Designing a minibinder against carbon monoxide dehydrogenase

The target is a bacterial carbon monoxide dehydrogenase, or possibly one domain of it: MIFEGKIDIGVPPEKAWDFLIDVNRFSSCLPGLEKVTQLDERTFDGVLGATVGPISGKFMFRSTIVESIPPKELVVRTEGTDSVTKSIMNVKMTVALTEPVANRTELGYHANVEIKGRLAILGDMVLRATAVLLLEEFSRRLRTLLEENESKVS

The starting binder is: MSKYGEIFFRKADELIDKIDKGEVSDDEEAEKLADKLAKLYKKALKESGLFEGVSEEKQDEVEKLTKLGFIEIFKDKLSQ

Here is the predicted structure of the unmutated complex.
Amino acid sequence: MIFEGKIDIGVPPEKAWDFLIDVNRFSSCLPGLEKVTQLDERTFDGVLGATVGPISGKFMFRSTIVESIPPKELVVRTEGTDSVTKSIMNVKMTVALTEPVANRTELGYHANVEIKGRLAILGDMVLRATAVLLLEEFSRRLRTLLEENESKVS
Amino acid sequence: MSKYGEIFFRKADELIDKIDKGEVSDDEEAEKLADKLAKLYKKALKESGLFEGVSEEKQDEVEKLTKLGFIEIFKDKLSQ
Repeated sequence: MIFEGKIDIGVPPEKAWDFLIDVNRFSSCLPGLEKVTQLDERTFDGVLGATVGPISGKFMFRSTIVESIPPKELVVRTEGTDSVTKSIMNVKMTVALTEPVANRTELGYHANVEIKGRLAILGDMVLRATAVLLLEEFSRRLRTLLEENESKVS
Repeated sequence: MSKYGEIFFRKADELIDKIDKGEVSDDEEAEKLADKLAKLYKKALKESGLFEGVSEEKQDEVEKLTKLGFIEIFKDKLSQ
């Protein structure tokens, strides 16, 4: 199933890009992230806890950067397993940054999500409804971290 | 594990199993069960913090869409 949308961010694309490629900074936008471990320049492992939607266990995942065209495009493949349902989730995420208005970034995303196992019981409509909430929270955190850094005096 | 997330998956699994075995054959019963699952799902989302800063109107919309989604799944299985 496909999820796609756009996020408007009040910073230039170069600043948004620098944030997105830094796993430690980017990961603070992921609701429920408990652990991230960088394995190499393009690969990291992570654990999302029960605070990610109705998933009641831990989601253990490995993400690999397949394509990186700074500061424009990032393609990431993620494979993970839910600890309770033992379901397997595969995600191909494409992120594109454009600057339709000076000093503002439009982040476009396109995610292809494949689910095998008991999590598929939720169905497309329920998973889409939940994904919208997750993406809205991600967007809120992203804007807060990026735009507050621009305006903070310290 | 979240309290309502664990309950949700247990109940959803039991319901799907019953439908697959032909133990639920009444559309009205299936809709009542879908409503119960949607309420559990909403509680799980709330427990996870995903509704923080989300309007009550949007929370109700998510519950409604979730119920309709489960009704669709259950009715498709009943029509097999």

All structures and binding outcomes here are computed predictions, and none comes from an assay.

By prediction, tryptophan in place of both Asp13 and Gly69 of the binder appears to compromise binding. Neither this candidate nor the starting design can be placed reliably on the target, so contacts cannot explain the difference. The starting design remains the running best.

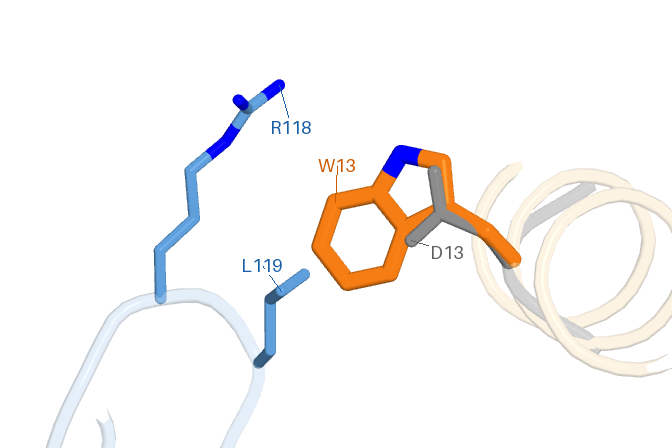
Tryptophan in place of Asp13 near target Arg118 and Leu119, with the old binder laid onto the new pose; close-ups show old side chains gray, new ones orange and target residues blue. Each close-up shows one of several predicted models, with close polar atoms joined by dashes; a bond that most other predictions lack is treated as absent in the text.

With phenylalanine in place of Thr66 and asparagine in place of Asp76, the binder should come out ahead of the running best. It now takes a defined pose, with Phe66 on its third helix resting against target Val126 and Ala129, while Asn76 makes no lasting contact. An aromatic ring plausibly suits that nonpolar patch better than a small polar threonine, though the two mutations are not separated here. Both carry forward.

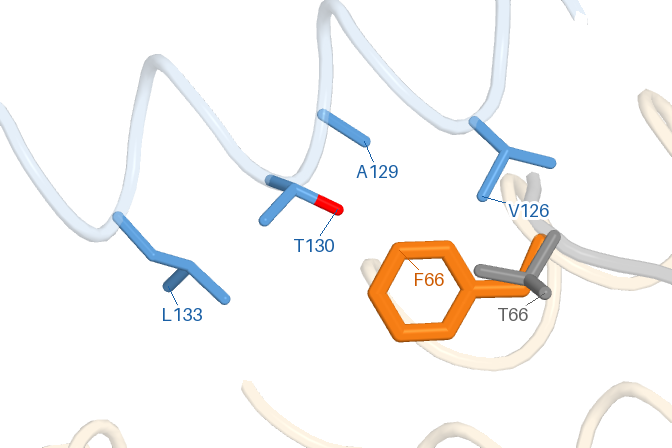
Phenylalanine in place of Thr66, with target Val126, Ala129, Thr130 and Leu133.

Carrying serine in place of Phe66, the binder is predicted to bind worse than the running best. The ring that covered target Val126 and Ala129 is gone, and the pose becomes uncertain. Because this mutation comes alone, it is direct evidence that Phe66 matters, probably by burying nonpolar surface that serine cannot.

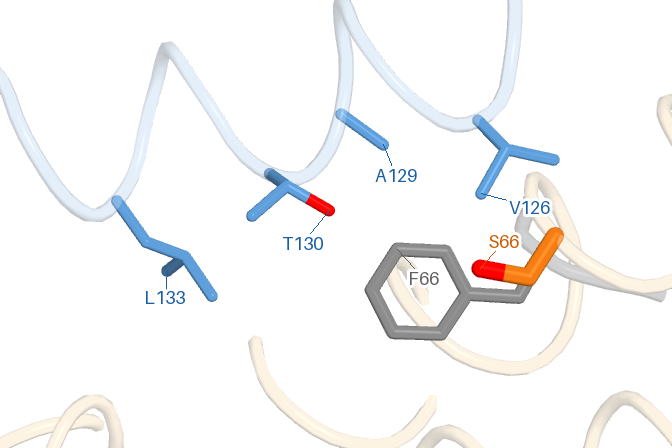
Serine in place of Phe66, with target Val126, Ala129, Thr130 and Leu133.

Glutamate in place of Ala44, together with serine in place of Phe66, is worth a look because it is predicted to impair binding severely. Again the ring is lost and no reliable pose remains. Ala44 has no steady target contact in the running best, yet the drop exceeds that from serine alone, suggesting that a larger, charged residue on this part of the second helix adds its own cost.

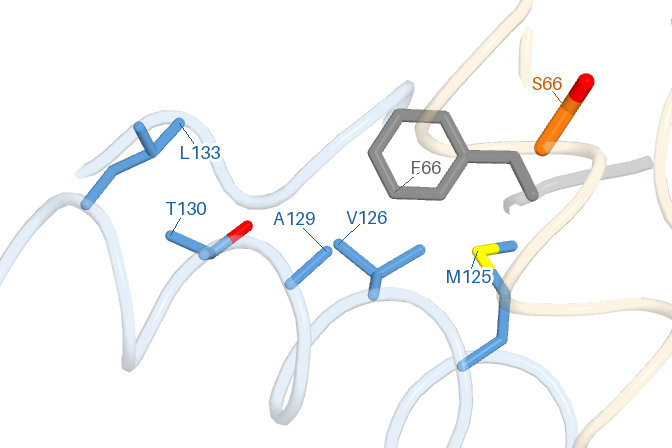
Serine in place of Phe66, with target Met125, Val126, Ala129, Thr130 and Leu133.

With tyrosine in place of both Ala12 and Leu45, predicted engagement with the target likely fades. Tyr12 presses on target Ile121, which alanine only grazed, and Tyr45 extends leucine's contact with target Gly53 to Pro54, Thr130 and Leu133. But the pose shifts. The binder gains contacts at target Pro54 and Ile55 while losing others, including Ile16 against target Ile121 and a hydrogen bond from Ser48 to the backbone of target Thr51. The larger rings may improve local packing at the expense of overall fit.

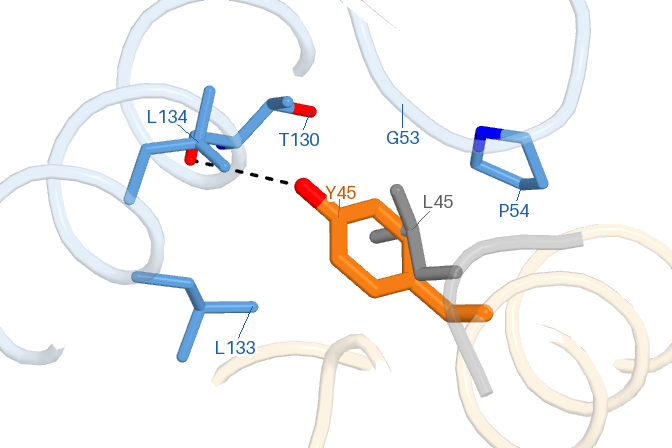
Tyrosine in place of Leu45, with target Gly53, Pro54, Thr130, Leu133 and Leu134.

In the computation, arginine in place of Lys58 with valine in place of Ile73 appears to boost binding. Arg58 keeps lysine's salt bridge to target Glu136, and Val73 skims target Ile121, Leu122 and Gly123 just as isoleucine did. Binder Ser48 even loses contacts with target Val52 and Gly53. Arginine's broad charged group may pair better with the carboxylate, but the contacts do not explain the gain. Both mutations join the running best.

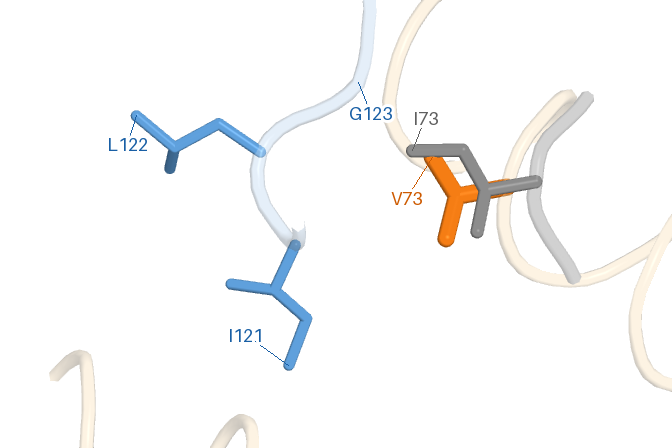
Valine in place of Ile73, with target Ile121, Leu122 and Gly123.

If arginine in place of Tyr41 is tested with proline in place of Leu68, the candidate is expected to come out far behind the running best. Tyr41 lay against target Pro54, Leu122 and Val126 and hydrogen-bonded to Thr130, whereas Leu68 only brushed target Met125. Now there is no dependable pose. Arginine brings charge into a largely nonpolar site and proline tends to break helices, so either could be responsible.

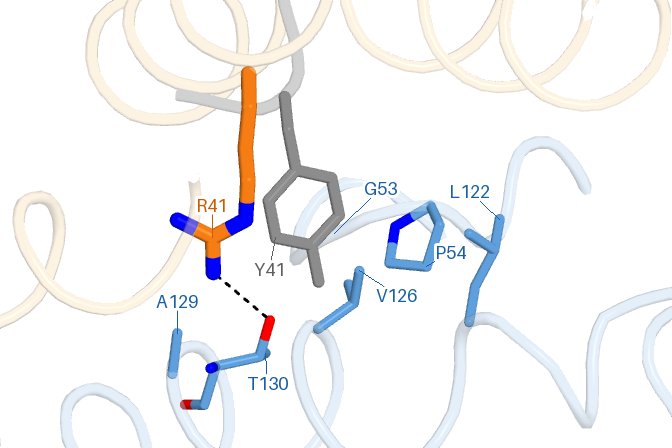
Arginine in place of Tyr41, with target residues including Pro54, Leu122, Val126 and Thr130.

Carrying tyrosine in place of Leu15, the binder is predicted to bind better than the running best. Neither side chain makes steady contact with the target, so the interface offers no explanation. An effect on how the first helix sits within the binder is one possibility. Tyr15 is kept.

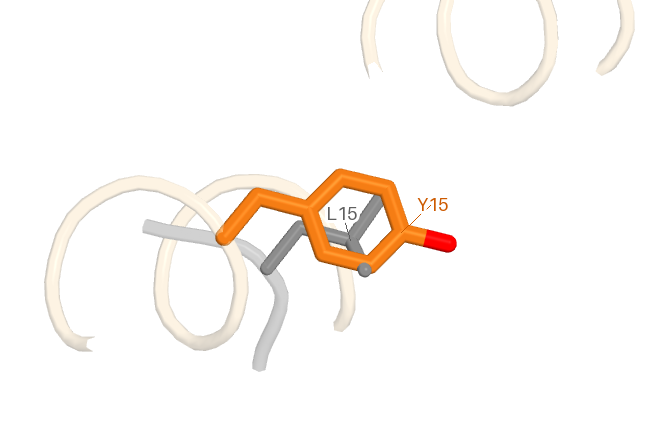
Tyrosine in place of Leu15, with no target residue close enough to draw.

Methionine in place of Phe66 with phenylalanine in place of Gly69 merits attention because it greatly weakens predicted binding. The binder gives up its ring against target Val126 and Ala129 and no longer docks convincingly. Gly69 lay just within reach of target Met125 and Val126, so a ring there may lack room. Flexible methionine may also be a poor substitute at position 66.

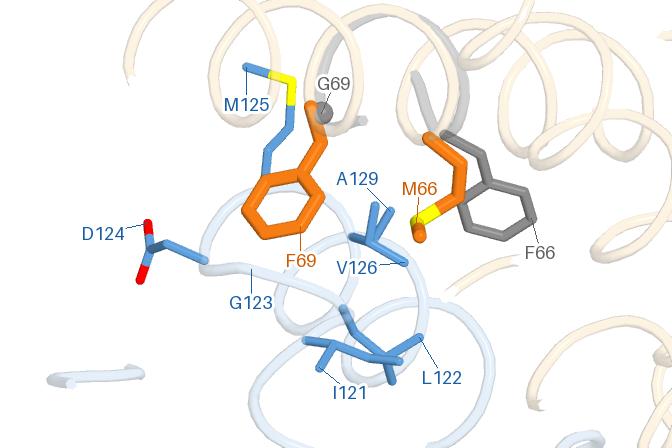
Methionine in place of Phe66 and phenylalanine in place of Gly69, laid onto the earlier design's pose, with target residues including Met125, Val126 and Ala129.

With glutamate in place of Ala44 and isoleucine in place of Val73, modelled engagement likely fades sharply. Ala44 lightly touches target Gly53 and Pro54 in the running best, and glutamate holds no contact there. Position 73 keeps the same faint contacts. Both candidates containing Glu44 fare very poorly, hinting that charge is unwelcome beside this uncharged stretch of target loop, though the return to isoleucine may contribute.

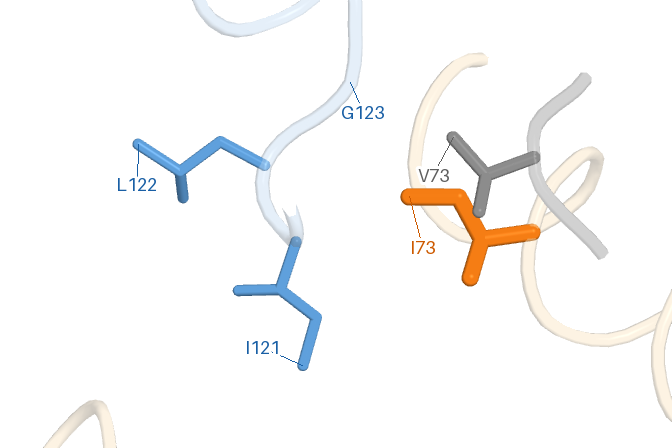
Isoleucine in place of Val73, with target Ile121, Leu122 and Gly123.

By prediction, valine in place of Asp13 with isoleucine in place of Glu72 appears to compromise binding badly. Asp13 formed a salt bridge with target Arg118, while Glu72 scarcely reached target Met125. The candidate has no settled placement. Losing the charge pair is a plausible cause, although two beta-branched residues could also destabilize their helices.

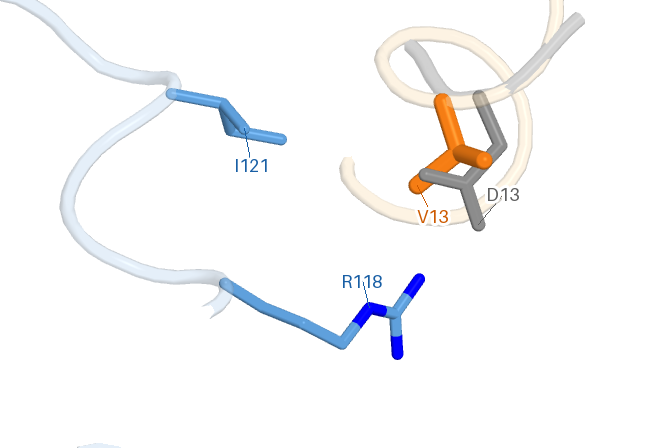
Valine in place of Asp13, laid onto the earlier design's pose, with target Arg118 and Ile121.

Given leucine in place of Val62 and tryptophan in place of Val73, the binder is expected to fall far behind the running best. Leu62 reaches target Ala129 as well as Leu133, and Trp73 leans on target Ile121. However, the pose moves, and although binder Val54 gains target Leu133, Phe9 loses target Arg118, Tyr41 loses target Leu122, and Phe66 loses target Ala129. The added bulk seems to lever established aromatic contacts apart.

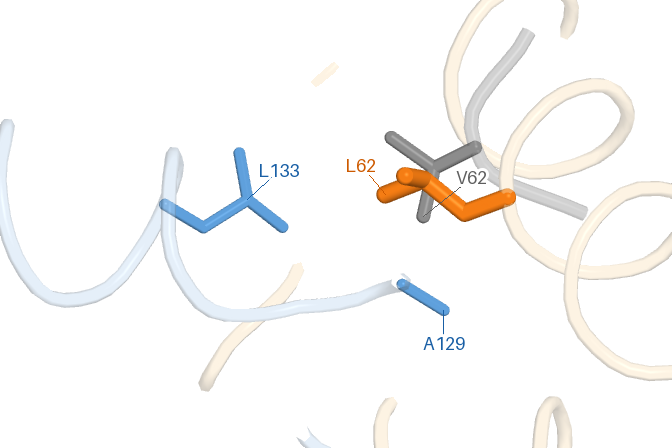
Leucine in place of Val62, with target Ala129 and Leu133.

Carrying tryptophan in place of Glu6, the binder is predicted to bind far worse than the running best. Glu6, on the first helix, has no stable target contact, yet this single mutation leaves the pose unresolved. The contacts do not account for the result.

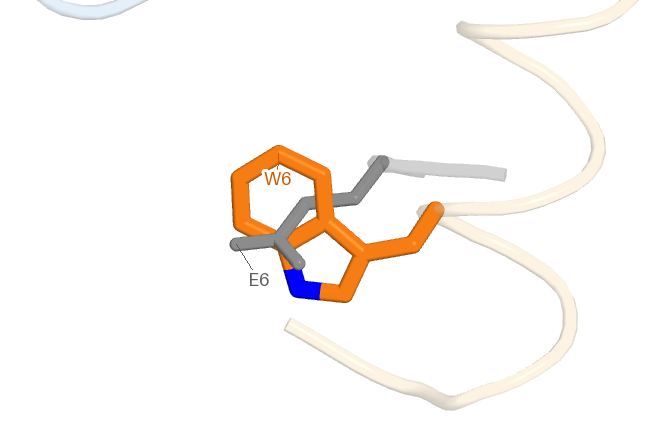
Tryptophan in place of Glu6, with no target residue close enough to draw.

Histidine in place of Arg58 is worth a look because it strongly impairs predicted binding. The salt bridge to target Glu136 disappears along with any trustworthy pose. Lysine and arginine both make that bridge, and histidine, being shorter and mostly uncharged at neutral pH, probably supplies neither the reach nor the charge.

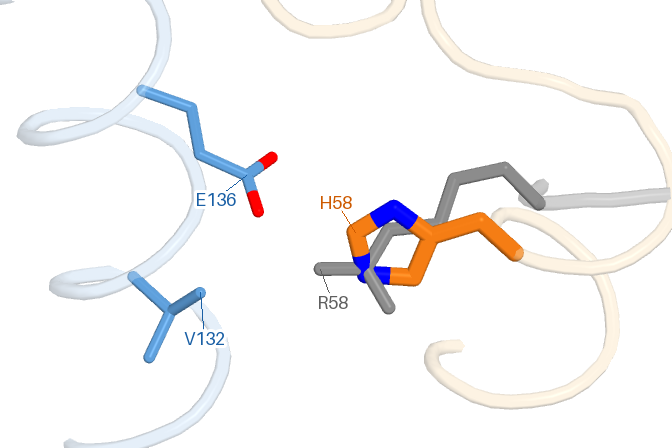
Histidine in place of Arg58, with target Val132 and Glu136.

With glutamate in place of Phe9, computed engagement likely weakens. The ring nestled against target Pro54, Thr85 and Arg118, whereas glutamate touches Ile55 instead. A new contact between binder Leu50 and target Pro31 does not make up the difference. Glutamate forms no salt bridge with target Arg118, so this site seems to favor a broad nonpolar face over an opposite charge.

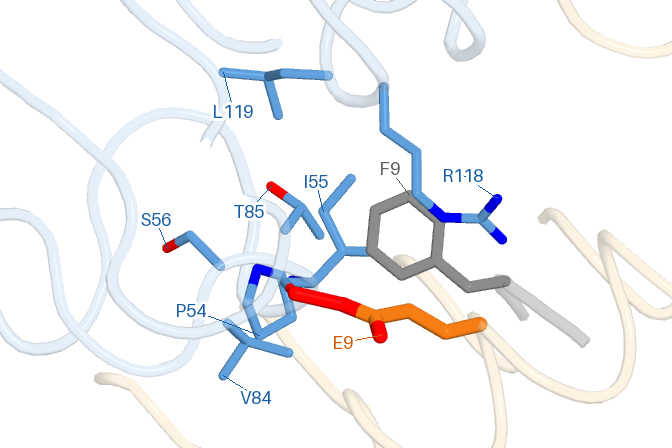
Glutamate in place of Phe9, with target residues including Pro54, Ile55, Thr85 and Arg118.

In the computation, histidine in place of Leu45 with asparagine in place of Arg58 appears to compromise binding heavily. Leu45 sat against target Val52 and Arg58 paired with target Glu136, and without them no clear pose emerges. Short, neutral asparagine cannot form a salt bridge, which fits the earlier result at position 58, but a more polar residue at 45 may hurt too.

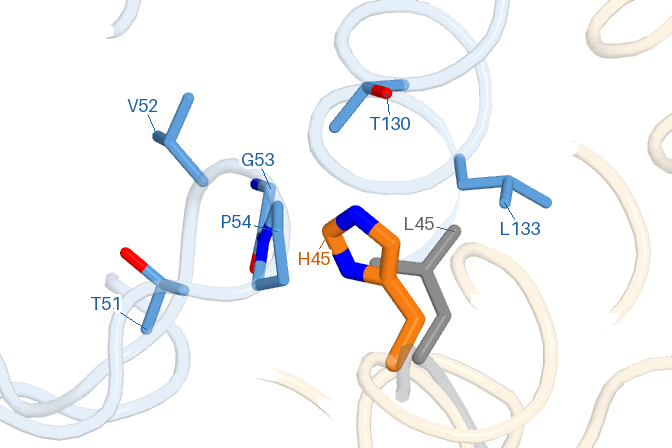
Histidine in place of Leu45, with target residues including Thr51, Val52, Gly53 and Pro54.

If glutamine in place of Asp13 is tested with alanine in place of Leu65, the candidate is expected to trail the running best by a wide margin. Its position on the target becomes uncertain. Glutamine removes the charge that paired with target Arg118, and alanine trims the side chain that covered target Ala129. Both are comfortable in helices, so lost contacts seem the likelier cause, with the share of each unknown.

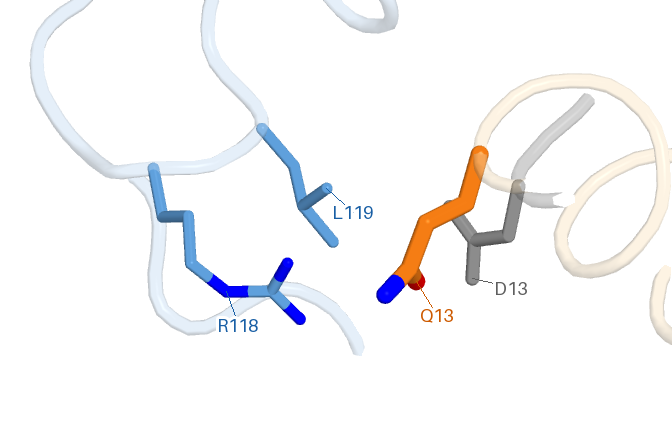
Glutamine in place of Asp13, with target Arg118 and Leu119.

Carrying tryptophan in place of Glu6, leucine in place of Phe51 and asparagine in place of Gly53, the binder is predicted to bind better than the running best. In the binder's loop, Asn53 hydrogen-bonds to target Glu137 and lies against Arg140, where glycine made no steady contact. Leu51 retains the contact with target Leu133, Trp6 has no stable partner on the target, and Ile16 loses target Ile121. The new polar contact is an appealing explanation, but it is not isolated. Since Trp6 alone was very damaging, its effect seems to depend on context. All three mutations carry forward.

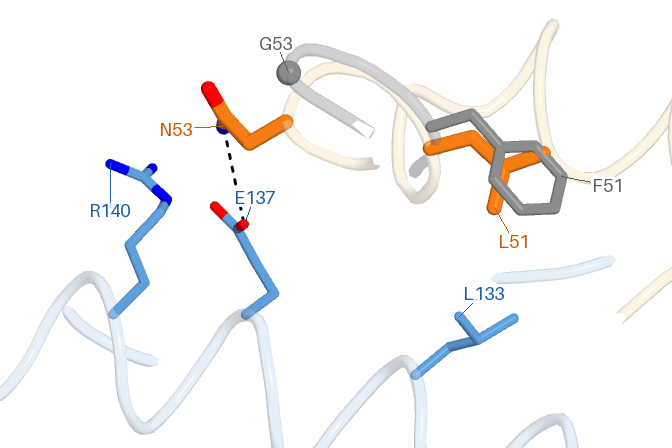
Leucine in place of Phe51 and asparagine in place of Gly53, with target Leu133, Glu137 and Arg140.

Isoleucine in place of both Phe9 and Leu65 merits attention because it sharply reduces predicted binding. Phe9 spanned target Pro54, Thr85, Arg118 and Ile121, and Leu65 met target Ala129. The candidate cannot be placed with confidence even though both positions stay nonpolar, suggesting that side-chain shape or helix preference matters at one or both.

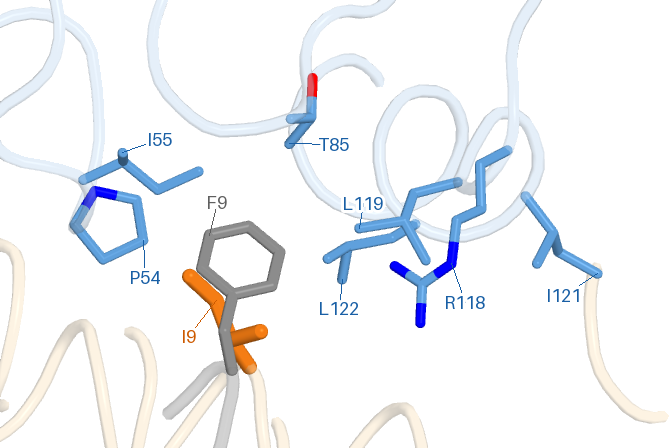
Isoleucine in place of Phe9, with target residues including Pro54, Thr85, Arg118 and Ile121.

The best design overall carries Trp6, Tyr15, Leu51, Asn53, Arg58, Phe66, Val73 and Asn76. It has a confidently modelled interface and is predicted to bind far better than the start. Its sequence is: MSKYGWIFFRKADEYIDKIDKGEVSDDEEAEKLADKLAKLYKKALKESGLLENVSEERQDEVEKLFKLGFIEVFKNKLSQ

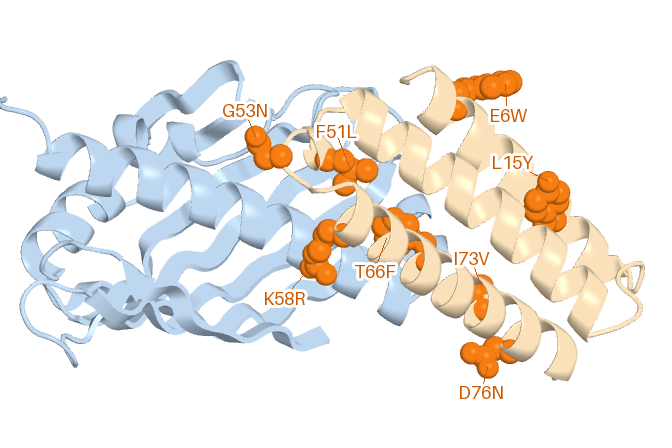
The whole final complex, with the target pale blue, the binder pale orange and side chains that differ from the start as orange spheres.

The predictions favor a binder that covers the target's nonpolar helical face, from Leu122 and Val126 through Ala129 to Leu133 and Leu134, along with the loop around target Pro54. Aromatic binder residues carry the center. Single mutations support Phe66 and Phe9, while Tyr41 combines packing with a hydrogen bond to target Thr130, and Phe8 and Phe70 add contacts that go untested. The binder's aliphatic Leu50, Leu51, Val62 and Leu65 cover the rest. Around this core, the predictions favor matched polar partners: Asp13 for target Arg118, a long positive side chain at 58 for target Glu136, and Asn53 for target Glu137.

They disfavor replacing the central rings with polar or charged residues, removing either salt bridge, and assuming that one nonpolar shape can stand in for another. Candidates with glutamate at binder position 44, proline in the third helix, or extra bulk at 12, 45, 62, 69 or 73 also fare worse, although those mutations always come paired with others. Where larger side chains gain contacts but shift the binder out of its established fit, predicted binding falls.